# Fitting a minibinder to an HNH nuclease domain

The target is a protein containing an HNH nuclease domain, and the sequence shown may be only part of it.

Target sequence: MSGLVRNAGKTCSVNSCERPAHCKSMCQMHYLRLYKTGSLEAKSPLDRLSSKYMVDDSTGCWNWLAYINPDGYGMFKHKGMMTLAHKASYEILVKNVPDGFELDHLCHNRKCVNPKHLRVVTHTVNVWNRIKPVSSTGVMGVSVRESGKYRATLTRNGDVIFRKEFETLSEATAAVEKARYEFEGK

The binder is a helical miniprotein of 69 residues.

Starting sequence: MSEAAIRRLERVFSLQYEDAKDDPKMLAFMTDPDHIRNVAEIVAPWGFSPDDVRRLMHEFLRRMEALAQ

Structure prediction before any mutation:
Amino acid sequence: MSGLVRNAGKTCSVNSCERPAHCKSMCQMHYLRLYKTGSLEAKSPLDRLSSKYMVDDSTGCWNWLAYINPDGYGMFKHKGMMTLAHKASYEILVKNVPDGFELDHLCHNRKCVNPKHLRVVTHTVNVWNRIKPVSSTGVMGVSVRESGKYRATLTRNGDVIFRKEFETLSEATAAVEKARYEFEGK
Amino acid sequence: MSEAAIRRLERVFSLQYEDAKDDPKMLAFMTDPDHIRNVAEIVAPWGFSPDDVRRLMHEFLRRMEALAQ
């Protein structure tokens, strides 16, 4: 049954669609698209991206409005996969980022997807440029969890090499500092 | 705070929910304090405090859960 097959029954009324009709003479995909968006046309990746950020005129940042991951980066569904939104933005508007390279935020705002605020770097350089604290505790590598516990995390070359939760900020701070010393002091 | 501002905020929640609804870990993270703080930073110019965002997010997600039944 490969090759050209046309259903003998009713088909979707949308031009060039060969799916079976489901509702109001449209296939389920086109009916849901019209219902949800008011249009039968698929949005381009650029159109979808543009609907999900807001420009902060004071900084020039494009702040992501859709899902933000635990690391503070925006996420964007692109080609059926959840990807980093700032990477998708750069690749849609500028050029592909080669394997082994990352994008660094010049604005130090992880939620920003403005390509003018991004530069292509190797993974090692990007780790060195992440020295600014982004934790609510004010201690690099220590964040507070929903449970009220403190998570101490140490990352090297994109890998989590130490992660543990503690009852107090003092304990978490001491633990991350000890881990840093042990990995860097020898 | 105005109904219009709340609707604007709930559009933001809706964008995030559409990304997260089919992944239980992503969905659970929508109420994580780190996520709430990140959203609150973005929408602070609209007049929402972090506590406002937390409360309205929980109300939004309860409503979405009810609709999914």

The site centers on a target loop that includes L65, A66, Y67, I68, N69 and P70. Nearby strands contribute M54, N63 and M82, and another loop supplies K111. Nothing here is measured: every structure and every outcome is a computer prediction.

Each mutant carries a single mutation in the binder and is compared with the parent, the best design so far.

## 1. Position 42

What happens with I to Y at position 42, in helix 3?

Prediction: The mutant is far less likely to bind, by the model. In the parent, I42 rests against target N63 and K111; with tyrosine, the binder cannot be placed reliably. The larger ring may not fit the space.

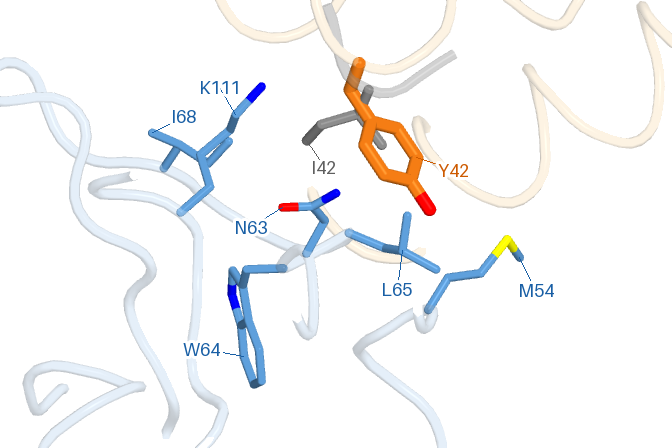
I to Y at position 42, with the old side chain gray, the new one orange, and target residues including N63 and K111 blue. In every panel, a dashed line is a polar contact in that particular model; the text goes by what most predictions agree on, which may be fewer bonds.

## 2. Position 19

Does D to E at position 19, in helix 1, matter when the charge stays the same?

Prediction: It is computed to be highly unfavorable. Binder D19 hydrogen-bonds to the backbone of target Y67 and lies against Y67 and M82. The mutant has no dependable placement, suggesting that an extra methylene spoils the geometry of that bond.

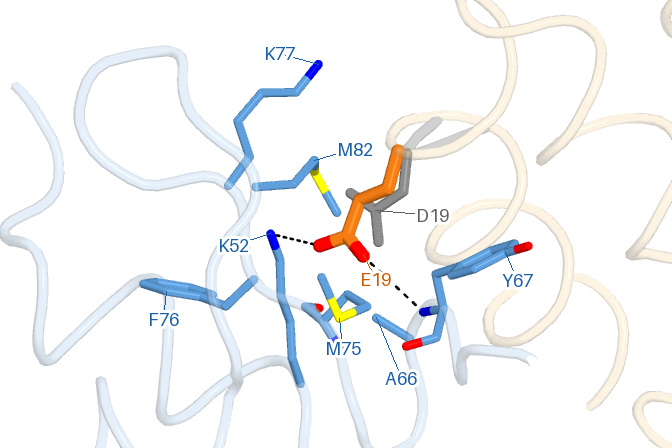
D to E at position 19, near target Y67 and M82.

## 3. Position 26

How does V fare in helix 2, with M to V at position 26?

Prediction: This mutant underperforms badly in silico. Binder M26 presses on target Y67 and hydrogen-bonds to it through its own backbone. With valine, the binding mode becomes uncertain. A short, branched side chain probably cannot follow the ring as flexible methionine does.

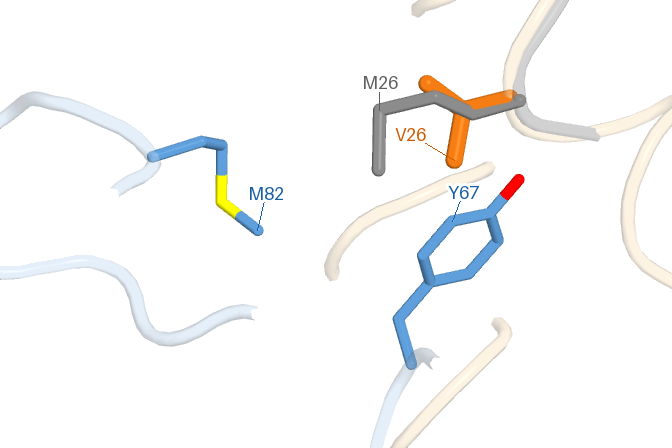
M to V at position 26, overlaid on the parent's pose, with target Y67 and M82.

## 4. Position 29

What follows from F to I at position 29, also in helix 2?

Prediction: The mutation is expected to reduce affinity sharply. Binder F29 covers target N69 and P70, and no convincing complex emerges without it. Aromatic faces pack well on proline, which isoleucine may be unable to imitate.

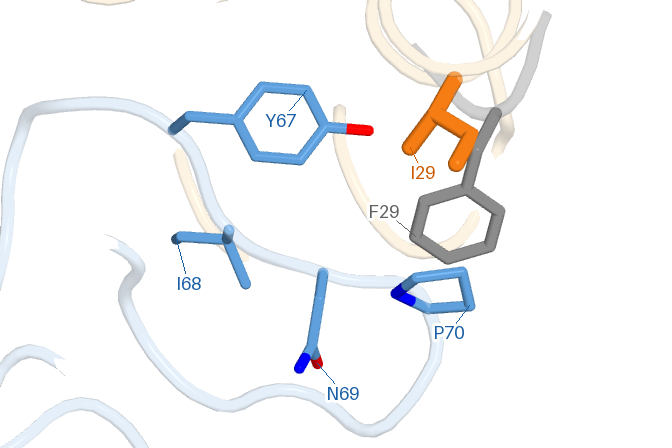
F to I at position 29, beside target N69 and P70.

## 5. Position 34

What does removing a charge do, with D to N at position 34 in helix 3?

Prediction: The mutant outperforms the parent in silico and takes its place. Neither residue keeps a consistent contact with the target, so the contacts do not explain the gain.

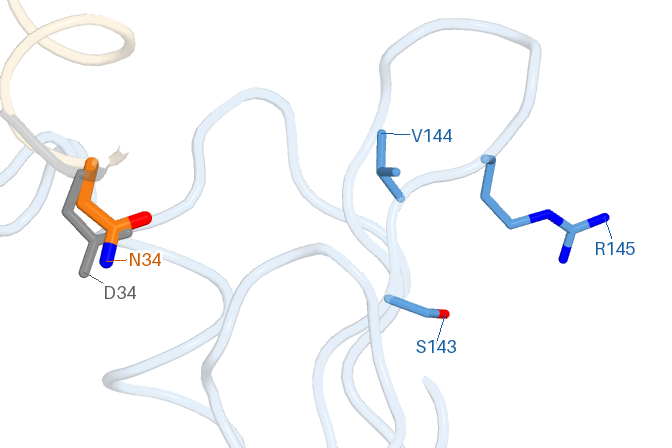
D to N at position 34, with target S143, V144 and R145.

## 6. Position 46

Farther along helix 3, what is the effect of W to I at position 46?

Prediction: It is predicted to be strongly deleterious. Binder W46 lies against target M54, whereas the mutant finds no reliable position. Methionine packs well on aromatic rings, and isoleucine likely offers too little surface.

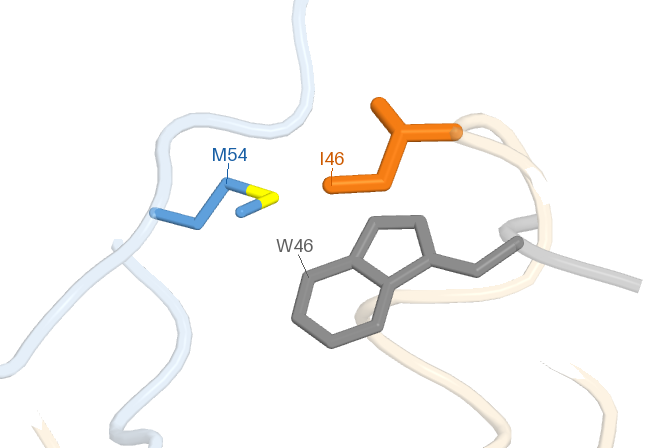
W to I at position 46, next to target M54.

## 7. Position 19

How does helix 1 respond to D to P at position 19?

Prediction: By the model, binding becomes much less likely. Proline still touches target M82, but the hydrogen bond and packing with Y67 disappear, and binder N38 loses target I68. Proline has no hydrogen-bonding side chain and may also distort the helix. Together with the glutamate mutant, this suggests that both aspartate's chemistry and its length matter.

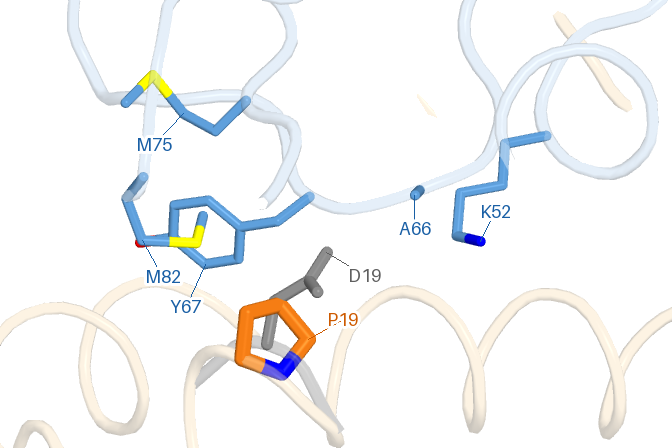
D to P at position 19, near target Y67 and M82.

## 8. Position 38

What comes of N to Y at position 38, in helix 3?

Prediction: The mutation is expected to enhance affinity, and it joins N34 in the parent. In the starting design, N38 touches target I68 and K111. Y38 keeps I68, gives up K111, reaches G72 and hydrogen-bonds to the backbone of P70. The ring plausibly fills space along the loop while bringing its hydroxyl to the main chain.

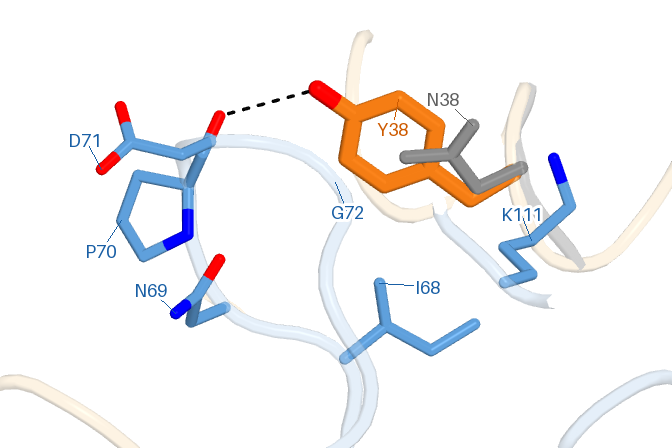
N to Y at position 38, with target I68, P70, G72 and K111.

## 9. Position 32

Does D to H at position 32, in a binder loop, make a difference?

Prediction: It is predicted to be beneficial, and H32 is carried forward with N34 and Y38. Neither side chain engages the target steadily. As at position 34, a negative charge is removed, but the contacts offer no explanation.

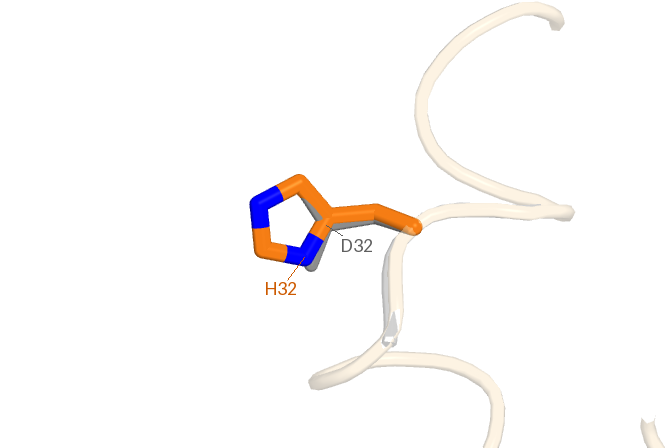
D to H at position 32, with no target residue near enough to draw.

## 10. Position 15

What about L to H at position 15, in helix 1?

Prediction: The change is computed to be very unfavorable. Histidine touches target A66 just as leucine does, but binder Y38 no longer packs against target P70. A polar ring may suit alanine's methyl group poorly and shift how the binder sits.

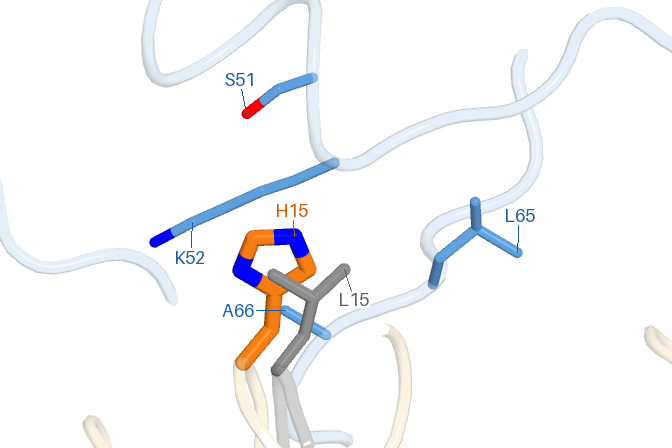
L to H at position 15, near target K52 and A66.

## 11. Position 15

And if the side chain stays hydrophobic, with L to V at position 15?

Prediction: This mutant also underperforms by a wide margin in silico. Contact with target A66 again survives, while packing between binder Y38 and target P70 is lost. Hydrophobicity alone seems insufficient, and leucine's reach and shape probably count.

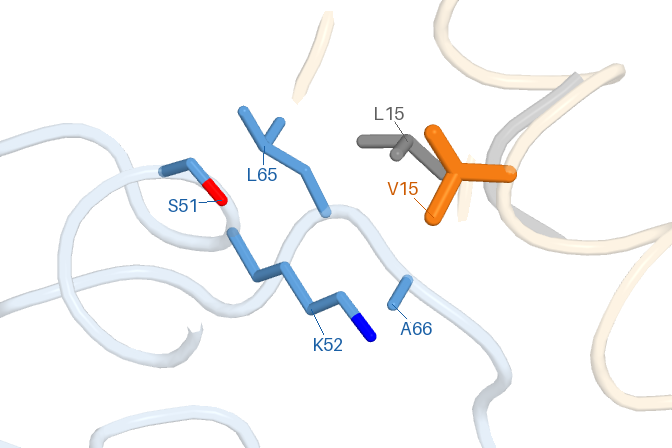
L to V at position 15, near target L65 and A66.

## 12. Position 41

What does shortening an acid do, with E to D at position 41 in helix 3?

Prediction: The mutation is predicted to be neutral, and the parent stays. Binder E41 forms a salt bridge with target K111, which aspartate only grazes. The bridge apparently contributes little, as is common for ion pairs exposed to water.

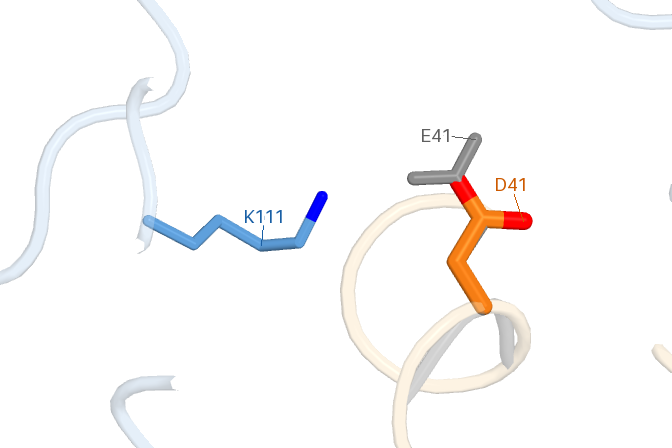
E to D at position 41, with the parent overlaid on the mutant's pose beside target K111.

## 13. Position 15

How does an isomer compare, with L to I at position 15?

Prediction: It is expected to reduce affinity, though less severely than histidine or valine. Isoleucine retains target A66 and adds K52, yet the added contact brings no net gain. It matches leucine's size, but branching next to the backbone may fit this helical position less well.

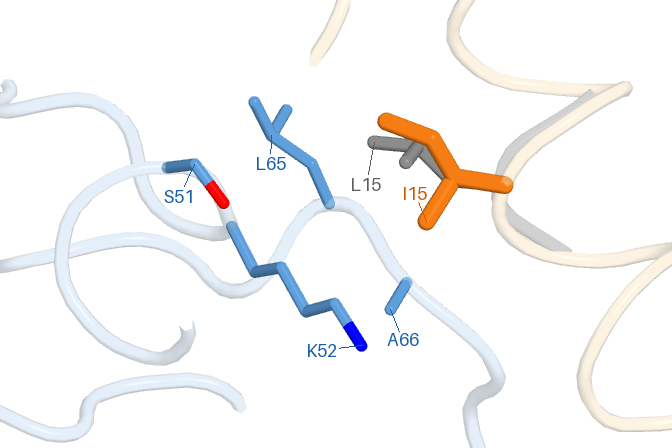
L to I at position 15, with target K52 and A66.

## 14. Position 29

What does a hydroxyl change, with F to Y at position 29?

Prediction: The mutant is less likely to bind, by the model. In the current parent, F29 touches target Y67 as well as N69 and P70. Tyrosine loses Y67, and binder Y38 stops packing on P70. Keeping the ring seems less costly than isoleucine, but the hydroxyl may push it out of place.

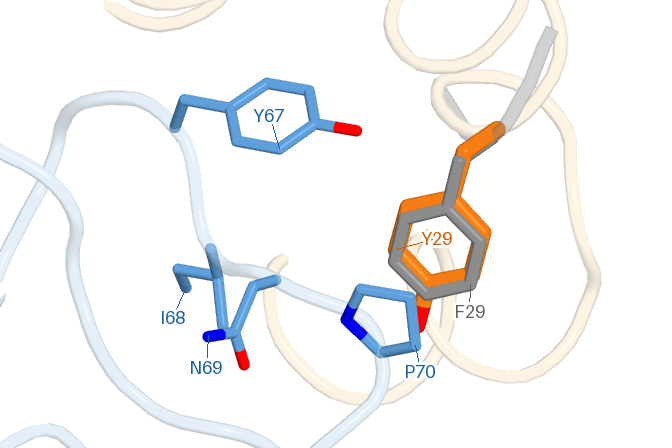
F to Y at position 29, beside target Y67, N69 and P70.

## 15. Position 25

Does anything change with K to S at position 25, in helix 2?

Prediction: Mutant and parent perform about equally in silico, so K25 remains. Lysine only brushes target Y67 and serine has no lasting contact, so there seems little to lose.

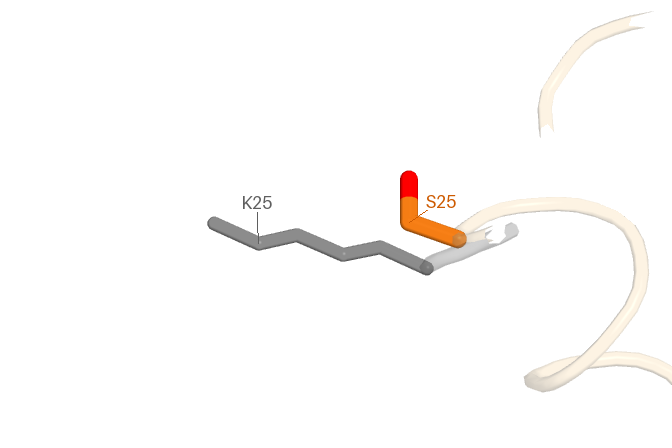
K to S at position 25, with no target residue close enough to show.

## 16. Position 26

Where does M to I at position 26 leave the design?

Prediction: A large drop in affinity is expected. Isoleucine still touches target Y67, but the backbone hydrogen bond is gone, and binder A20 and M30 both lose contact with that tyrosine. Like valine, isoleucine branches near the backbone, which may disturb the whole cluster around the ring.

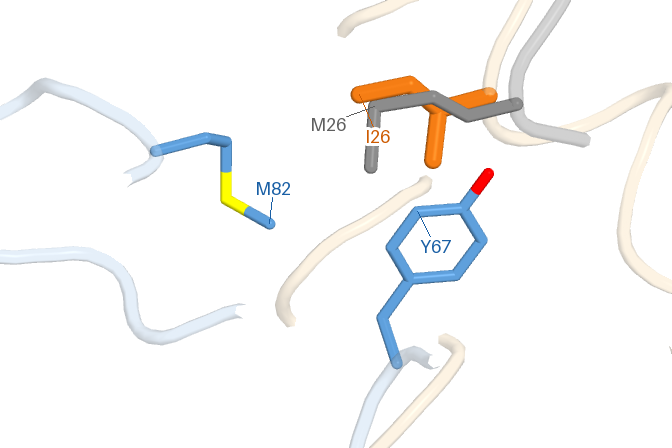
M to I at position 26, near target Y67 and M82.

## 17. Position 16

What results from Q to Y at position 16, in helix 1?

Prediction: It is predicted to be severely deleterious. Binder Q16 hydrogen-bonds to the backbone of target L65 and A66 and packs against A66 and Y67. The mutant yields no trustworthy arrangement, probably because a bulky ring cannot reproduce the amide's bonds.

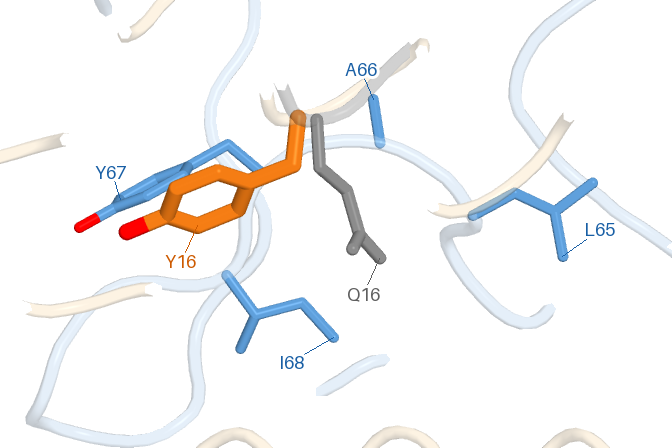
Q to Y at position 16, overlaid on the parent's pose, with target L65, A66 and Y67.

## 18. Position 25

How does an aromatic side chain fare, with K to Y at position 25?

Prediction: The effect is computed to be neutral, and the parent is kept. Lysine's glancing contact with target Y67 goes, and tyrosine establishes no steady one. With serine tolerated too, this position appears peripheral.

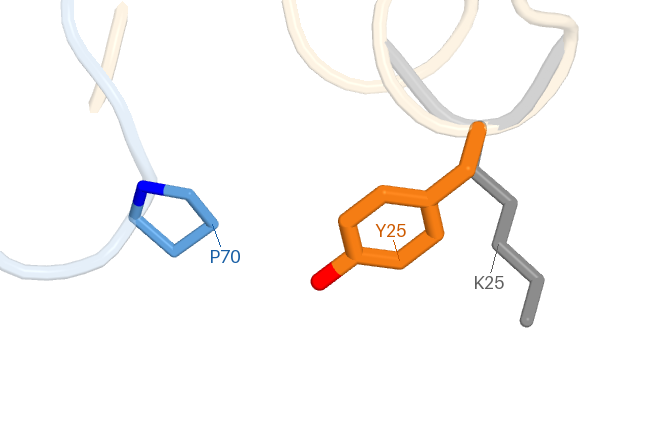
K to Y at position 25, with target P70.

## What the target wants

The best design combines D to H at position 32, D to N at position 34 and N to Y at position 38. By the model, it is far more likely to bind than the starting design, and its interface is predicted with confidence.

Final sequence: MSEAAIRRLERVFSLQYEDAKDDPKMLAFMTHPNHIRYVAEIVAPWGFSPDDVRRLMHEFLRRMEALAQ

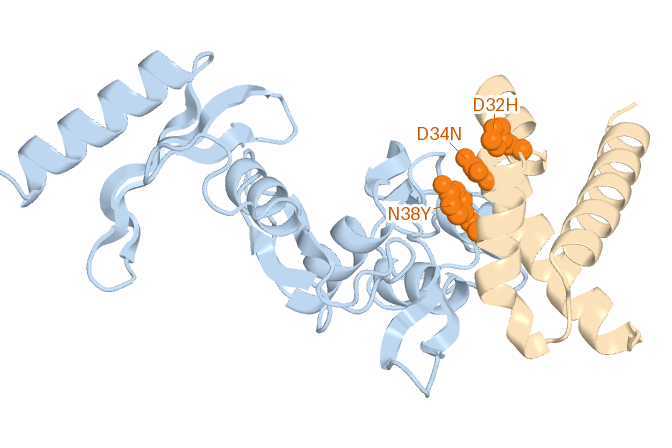
The final complex, with the target pale blue, the binder pale orange and the side chains that differ from the start as orange spheres.

The predictions favor a binder that hydrogen-bonds to the target loop's backbone, using glutamine at position 16 for L65 and A66, aspartate at 19 for Y67, and tyrosine at 38 for P70. They also favor enclosing target Y67 with flexible methionine at 26 and phenylalanine at 29, alongside binder A20 and M30.

Around this core, the preferred hydrophobic shapes are leucine at 15 against target A66, isoleucine at 42 against N63 and K111, and tryptophan at 46 against M54. Histidine at 32 and asparagine at 34 are favored over aspartate for reasons the contacts leave open, while positions 25 and 41 tolerate the mutations tried.

The predictions argue against branching next to the backbone at 15 or 26, losing the rings at 29 or 46, placing tyrosine at 29 or 42, and replacing the hydrogen-bonding side chains at 16 or 19. At this site, even a chemically conservative mutation can carry a large predicted cost.